Student: The target is the flagellar protein FliT from Gammaproteobacteria: MTFTADGWAQRIKLLRLMSVEMLELAQAGGWDQVTEWEAKRRRLLEELFQQTPPAELAPALEEAARAALASDARLLELACEERDRLGDYLKSFGQGRRVRHAYQTF

The starting binder is this nanobody: QVQLQESGGGLVQAGGSLRLSCAASGHIYRIDNIGWFRQAPGKEREFVGAINWIGGSTSYADSVKDRFTISRDNAKNTVYLEMNNLKPEDTAVYYCAAELVDTGNIPNADYWGYWGQGTQVTVSS

In silico complex, binder last:
């Protein structure tokens, strides 16, 4: 599928906005929503990189892809921090009970 | 972030009318479109219609064109779906959704980021 120049620009804008919104969702504890948005953003990235962008928009696409990678790295940090926090919590209680609670939190 | 809350669903006789509401809150200035999708049991979500948040232009799925009307009340940050001449095949969970960026592919649910929890509409024969 070939996009117009405007169609390209709007999709690149969407890619950047999704990356920002996902971080806000993660910081608010909305990890189920982050997962849904990641799947949509991944499909958008795949769609965009199956075609050659207009020359004037190639740098913007590259920058948006780099921003998505940076967002993913930050999301991973937030997820690991939450996992470590739950792990420390579980060490202070019996293992069976804390494991059950960790599953219920996510 | 944008929060969406649907209301107005229920049971209605075929040929009847129903109006759904979608109250939007949060960073609503970040969205291009608010719209409606529906999902019947065992089917994929289906586009119903949308309104451009700023400009007010509307679009509709062919299956509901001429029967459904979308409007907005900007003072209440609310979008309405007026459904007339309802048919049993209109039975579904109706979802309000927000599209951050209008990419020119409005019916594609993958481009819609925010979703309400849904409201059930049941049309009895």
């Amino acid at each position: 599928m070939t996009f117009t120049a405007d169609g390209w620009a709007q999709r690149i804008k969407l890619l950047r906005l999704m990356s920002v919104e996902m971080l806000e969702l993660a910081q608010a504890g909305g990890w189920d929503q982050v997962t849904e948005w990641e799947a949509k953003r991944r499909r958008l990235l795949e769609e965009l990189f199956q075609q050659t962008p207009p020359a004037e928009l190639a740098p913007a696409l590259e920058e948006a892809a780099r921003a998505a990678l940076a967002s993913d790295a930050r999301l991973l940090e937030l997820a690991c921090e939450e996992r470590d926090r739950l792990g420390d919590y579980l060490k202070s209680f019996g293992q069976g009970r804390r494991v059950r609670h960790a599953y219920q939190t996510f | 972030q944008v929060q969406l809350q649907e209301s107005g669903g229920g049971l209605v006789q075929a040929g009847g009318s129903l109006r759904l509401s979608c109250a939007a809150s949060g960073h609503i200035y970040r969205i291009d479109n608010i719209g409606w999708f529906r999902q019947a049991p065992g089917k994929e979500r289906e586009f119903v219609g949308a309104i451009n948040w700023i400009g007010g232009s509307t679009s509709y799925a062919d299956s509901v064109k001429d029967r459904f009307t979308i409007s907005r009340d900007n003072a209440k940050n609310t979008v309405y779906l007026e459904m007339n001449n309802l048919k049993p095949e209109d039975t579904a969970v109706y979802y309000c959704a927000a599209e951050l960026v209008d990419t020119g592919n409005i019916p594609n649910a993958d481009y819609w980021g925010y979703w309400g929890q849904g409201t059930q509409v049941t049309v009895s024969s």

Where do they meet?

Tutor: Everything said here about structure and binding rests on computed predictions, not measurements. Numbering runs sequentially along each chain, without an antibody scheme. The site is mostly helical, with the target's hydrophobic L14, L17, W37 and L44 among its charged R11, E21, E24, K40, R43 and E47. The binder touches it mainly through CDR3, plus R30 in CDR1 and framework Q1.

Student: In the binder's CDR3, D102 grazes target Q10, and G113 makes a backbone hydrogen bond to target W37. What is the predicted effect of D102Q/G113N on binding?

Tutor: Decline, and a large one. The mutant has no reliable pose, and the two substitutions can't be judged separately.

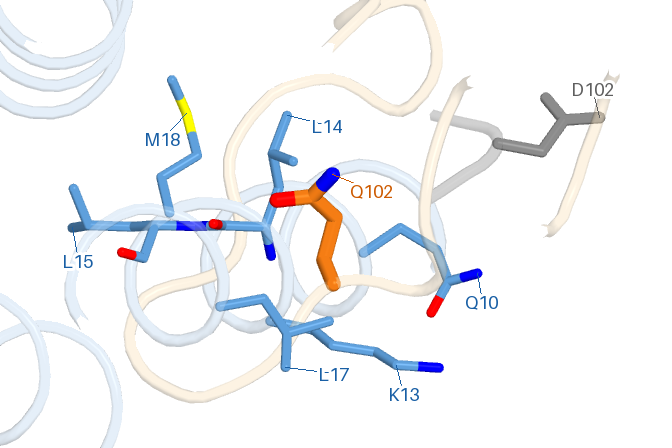
D102Q laid onto the incumbent's pose, with the old side chain gray, the new one orange, and target Q10, K13, L14 and L17 among the residues in blue. Only one of the repeated predictions is pictured each time, with dashes for its possible hydrogen bonds; some don't hold up in repeat predictions, and the text doesn't count them.

Student: I54 in CDR2 has no stable target contact, while W112 in CDR3 has a backbone hydrogen bond to target K40. If I introduce I54R/W112F, does predicted binding go down?

Tutor: No, it goes up, and this becomes the incumbent. R54 makes no lasting contact either, and F112 keeps the backbone bond. Binder Y111 gains packing on target R11 and L44, binder L100 trades target L14 for L17, and binder T103 leaves target Q10. The loop may settle better, though neither substitution can be credited alone.

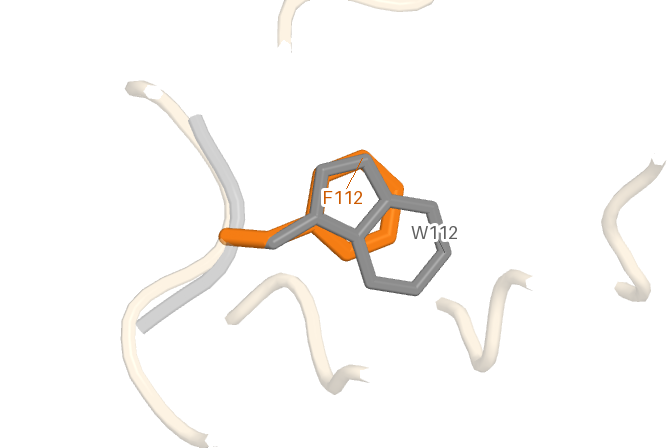
W112F, with no target residue near enough to draw.

Student: Binder Y111 hydrogen-bonds to target R11 and E47 and lies against R11, L14 and L44; binder G113 bonds to target W37. How is binding expected to shift with Y111F/G113W?

Tutor: Sharply downward, with no dependable pose. Losing the hydroxyl, adding bulk at the glycine, or both could be responsible.

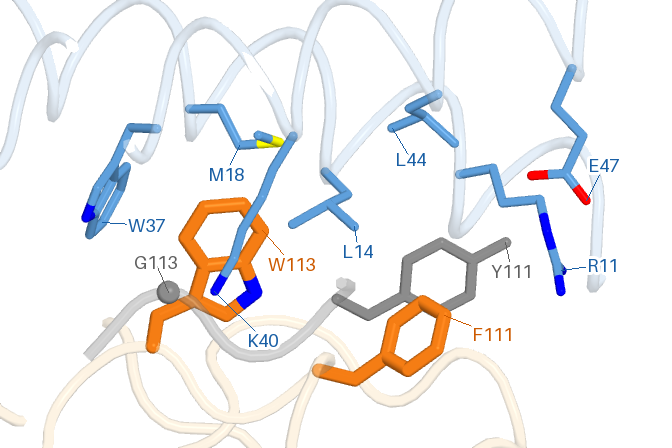
Y111F/G113W with target R11, L14, W37, K40 and E47.

Student: Binder V101 nestles against target Q10, K13 and L14. Is V101P/G113S, which also replaces the glycine at target W37, predicted to bind more tightly than the incumbent?

Tutor: No, far more weakly, and its placement is uncertain. Proline restricts the backbone and serine lacks glycine's freedom, so either might distort the loop.

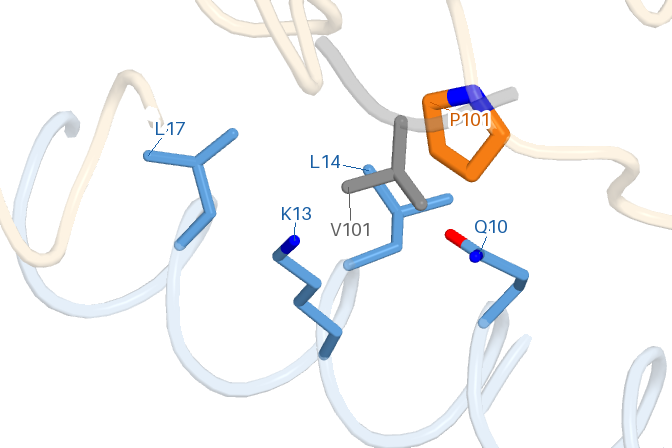
V101P with target Q10, K13, L14 and L17.

Student: In CDR3, L100 rests on target L17 and W37, while I106 has no consistent contact. What is the forecast for L100D/I106S?

Tutor: Decline. It is steep, and no convincing pose emerges. A carboxylate against hydrophobic side chains is a plausible cause, though I106S may contribute.

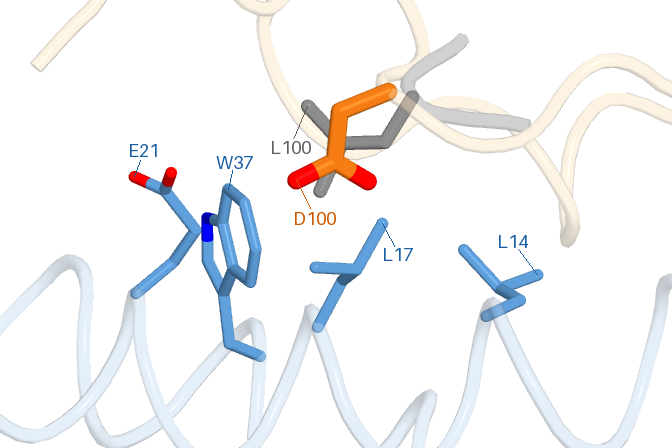
L100D laid onto the incumbent's pose, with target L14, L17, E21 and W37.

Student: If I introduce V101F alone, replacing the valine against target Q10, K13 and L14, does modelled binding drop?

Tutor: Yes, greatly, leaving no trustworthy pose. The space that suits valine is probably too tight for a ring.

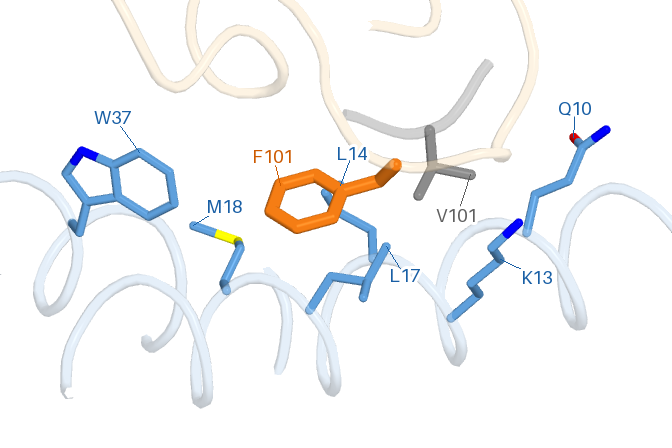
V101F laid onto the incumbent's pose, near target Q10, K13, L14 and L17.

Student: Y114 in CDR3 hydrogen-bonds to target E21 and leans on W37. How does computed binding shift with Y114H?

Tutor: Far downward. Histidine still touches target W37 but loses the bond to E21, even as binder L100 gains contact with that glutamate. Tyrosine's longer reach and hydroxyl appear important.

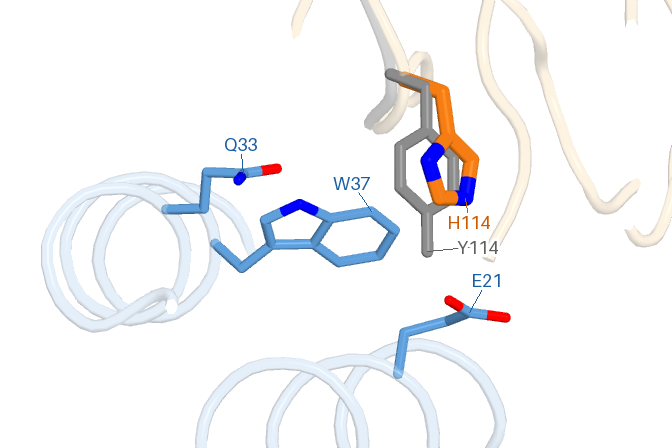
Y114H with target E21, Q33 and W37.

Student: The incumbent's D102 has a backbone hydrogen bond to target Q10. Is D102G expected to bind more tightly?

Tutor: No, binding is essentially unchanged in the prediction, so the incumbent stays. Glycine only brushes target Q10, suggesting that both the bond and the carboxylate are dispensable.

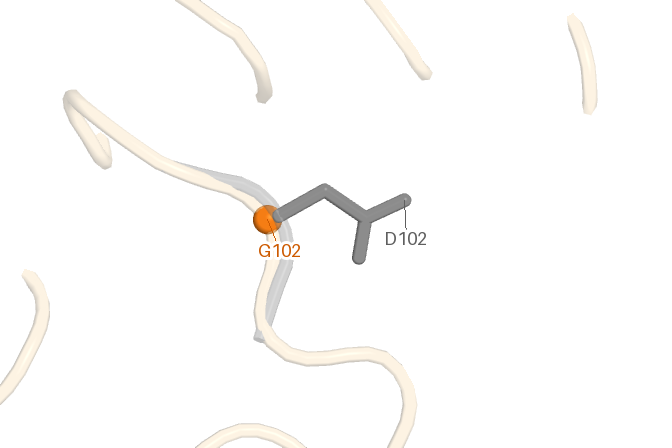
D102G, with no target residue close enough to show.

Student: And, the predicted effect of D102F, at that same spot by target Q10?

Tutor: None. The backbone bond persists, and binder L100 adds contact with target M18. The position seems tolerant of size, and the incumbent keeps its aspartate.

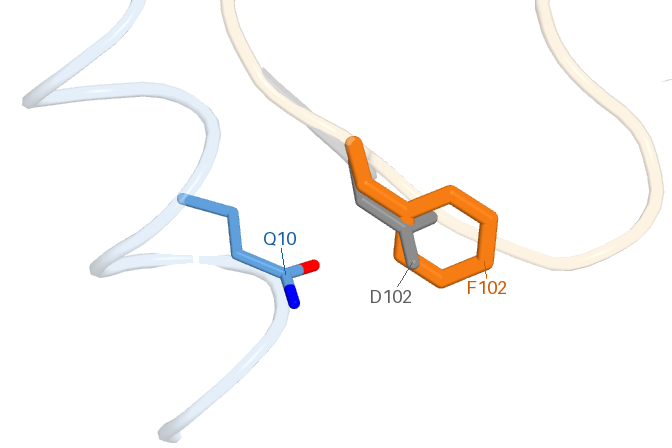
D102F with target Q10.

Student: Binder V101 sits against target Q10, K13 and L14, and binder G104 skims that Q10. Does V101Y/G104S lower predicted binding?

Tutor: Yes, severely, with no well-defined pose. That fits the crowding inferred for V101F, although G104S could also matter.

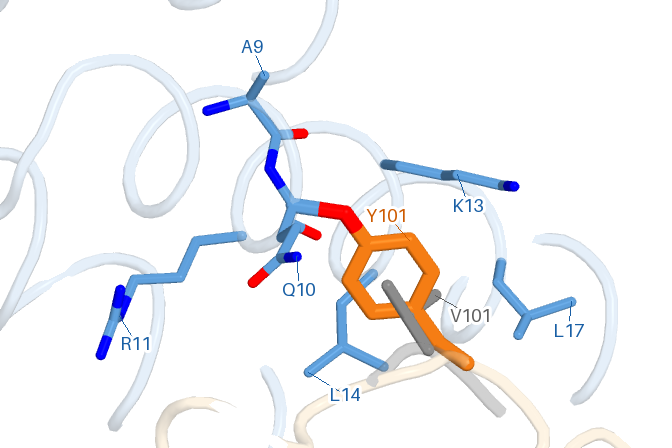
V101Y near target Q10, K13, L14 and L17.

Student: L100R/D102E replaces the leucine on target L17 and W37 and the aspartate by target Q10. Which way does modelled binding move, if at all?

Tutor: Steeply down, and the mutant can't be placed confidently. Since binder position 102 tolerates other changes, I suspect the charge at 100.

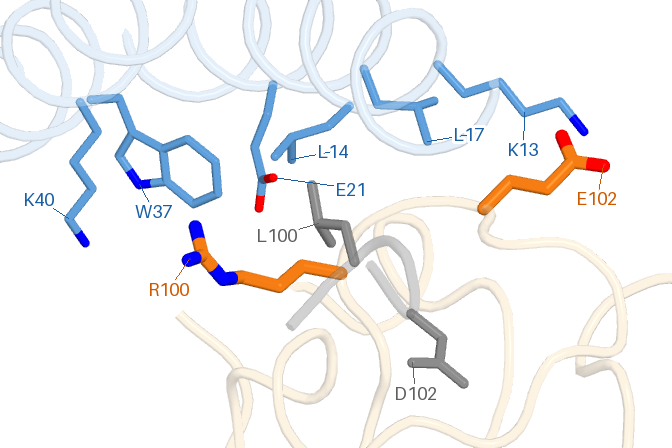
L100R/D102E near target L14, L17, E21 and W37.

Student: D110 in CDR3 forms a salt bridge with target R43. Is D110G predicted to bind more tightly than the incumbent?

Tutor: No, more weakly. Glycine merely grazes target K40, and the missing charge pair is the likely cost.

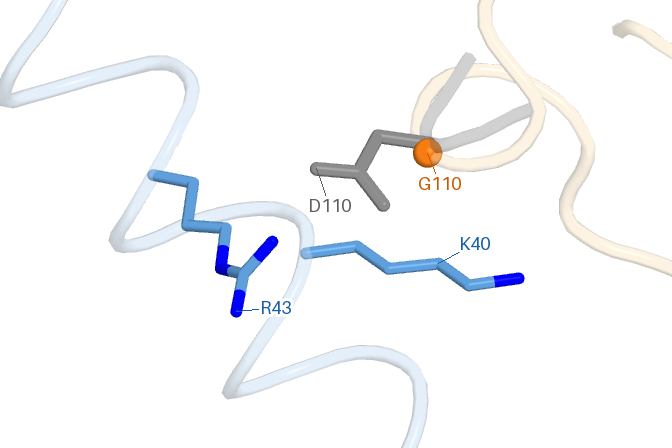
D110G with target K40 and R43.

Student: Next door, binder A109 hardly reaches target K40. A verdict on the computed effect of A109E?

Tutor: Improvement. It joins I54R/W112F in the incumbent. Glutamate hardly reaches target K40 either, so contacts don't explain the gain. Longer-range attraction to target K40 and R43 is one possibility.

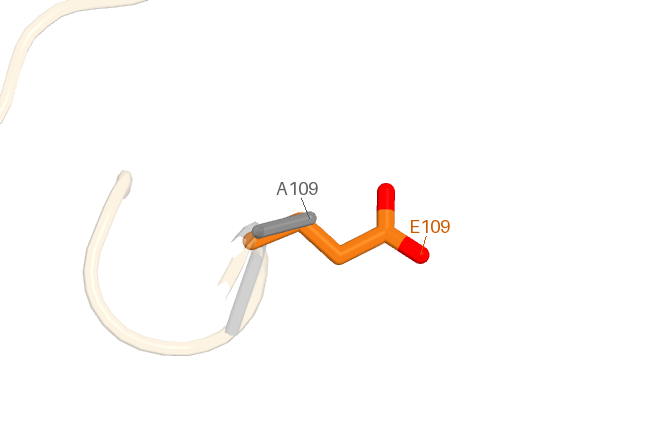
A109E, with no target residue within drawing distance.

Student: R30 in CDR1 forms salt bridges with target E21 and E24. If I introduce R30K, does expected binding fall?

Tutor: No, it rises, and R30K is carried forward. Lysine keeps both bridges and adds packing against target E21, while binder D102 loses its bond to target Q10. The slimmer cation may fit these glutamates better.

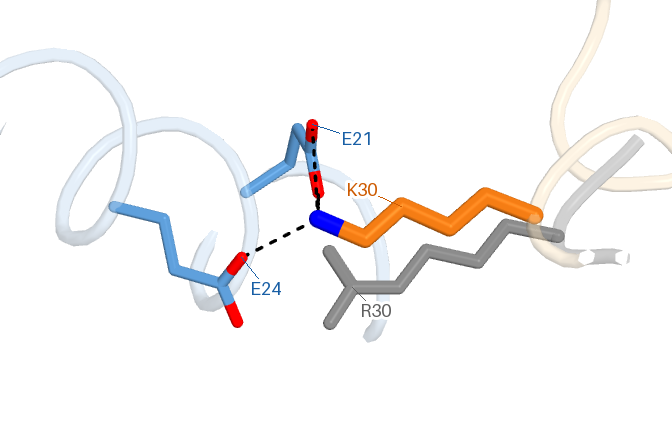
R30K with target E21 and E24.

Student: How does predicted binding shift with K30H, replacing the lysine that bridges those two glutamates?

Tutor: Downward. Histidine scarcely meets target E21, and binder Y114 loses packing there, though binder D102 regains its bond. Being shorter and mostly neutral, histidine probably can't sustain the bridges.

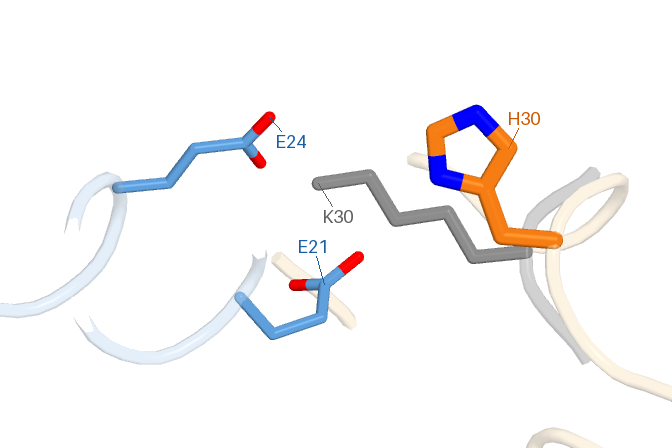
K30H with target E21 and E24.

Student: Binder T103 lies against target R11, and binder G113 has its backbone bond to target W37. Is T103S/G113A modelled as tighter than the incumbent?

Tutor: No, much weaker. S103 only brushes target Q10, while A113 keeps the bond and presses on target W37. Binder D102 regains its bond, but binder L100 and D110 lose packing on target L17 and R43, respectively. Even a methyl at 113 may displace the loop, though T103S could share the blame.

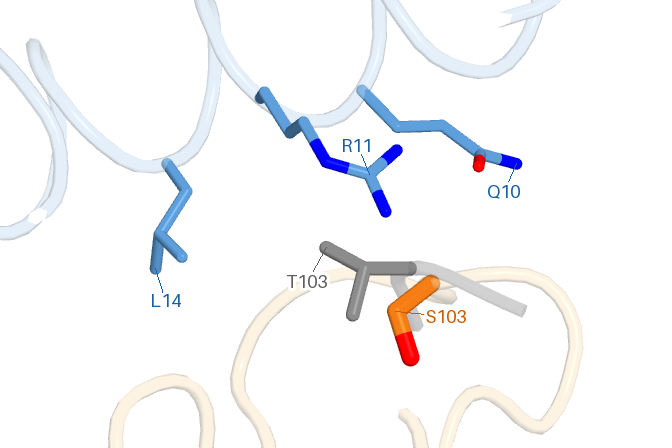
T103S with target Q10, R11 and L14.

Student: What is predicted for G113F alone, at that glycine bonded to target W37?

Tutor: Decline, by a wide margin. Phenylalanine keeps the bond and contacts target L14, M18, W37 and K40. However, binder L100, D110 and Y114 lose packing on target W37, R43 and E21, respectively. The ring seems to win its contacts at its neighbors' expense.

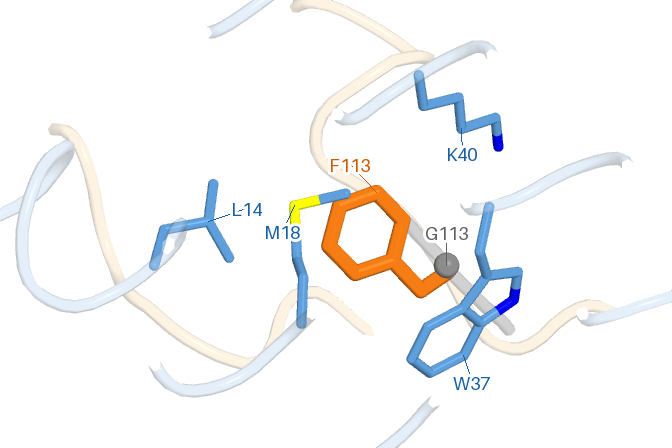
G113F with target L14, M18, W37 and K40.

Student: Binder Y111 has hydrogen bonds to target R11 and E47, plus packing on R11, L14 and L44. Does computed binding go down with Y111M?

Tutor: Yes, it drops. Methionine retains both leucine contacts but neither hydrogen bond. Binder D110 also loses packing on target R43, while binder D102 regains its bond. Hydrophobicity alone apparently can't replace tyrosine.

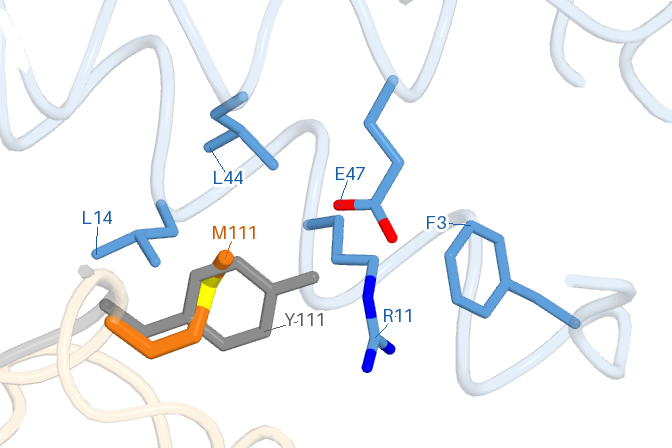
Y111M with target F3, R11, L14, L44 and E47.

Student: Which design comes out best?

Tutor: R30K/I54R/A109E/W112F, predicted to bind far better than the start: QVQLQESGGGLVQAGGSLRLSCAASGHIYKIDNIGWFRQAPGKEREFVGAINWRGGSTSYADSVKDRFTISRDNAKNTVYLEMNNLKPEDTAVYYCAAELVDTGNIPNEDYFGYWGQGTQVTVSS

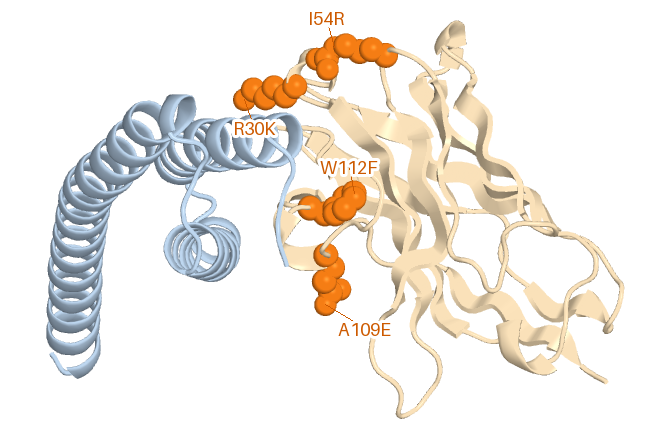
The final complex, with the target pale blue, the binder pale orange, and side chains that differ from the start as orange spheres.

Student: So what does this target want from a binder?

Tutor: The predictions favor aliphatic side chains at binder positions 100 and 101: leucine against target L17 and W37, and compact valine against target L14. They favor tyrosines at binder 111 and 114, which combine packing with hydrogen bonds, the first to target R11 and E47, the second to target E21. They also favor complementary charges: binder K30 facing target E21 and E24, binder D110 paired with target R43, and binder E109 nearby. Binder R54 and F112 are supported only as a pair, and position 102 looks permissive.

On the binder, they argue against rings at 101, removing the salt bridges or tyrosine hydrogen bonds, and probably charge at 100. Glycine remains the preferred residue at 113, beside target W37: every mutant replacing it fares far worse, although only G113F isolates the position.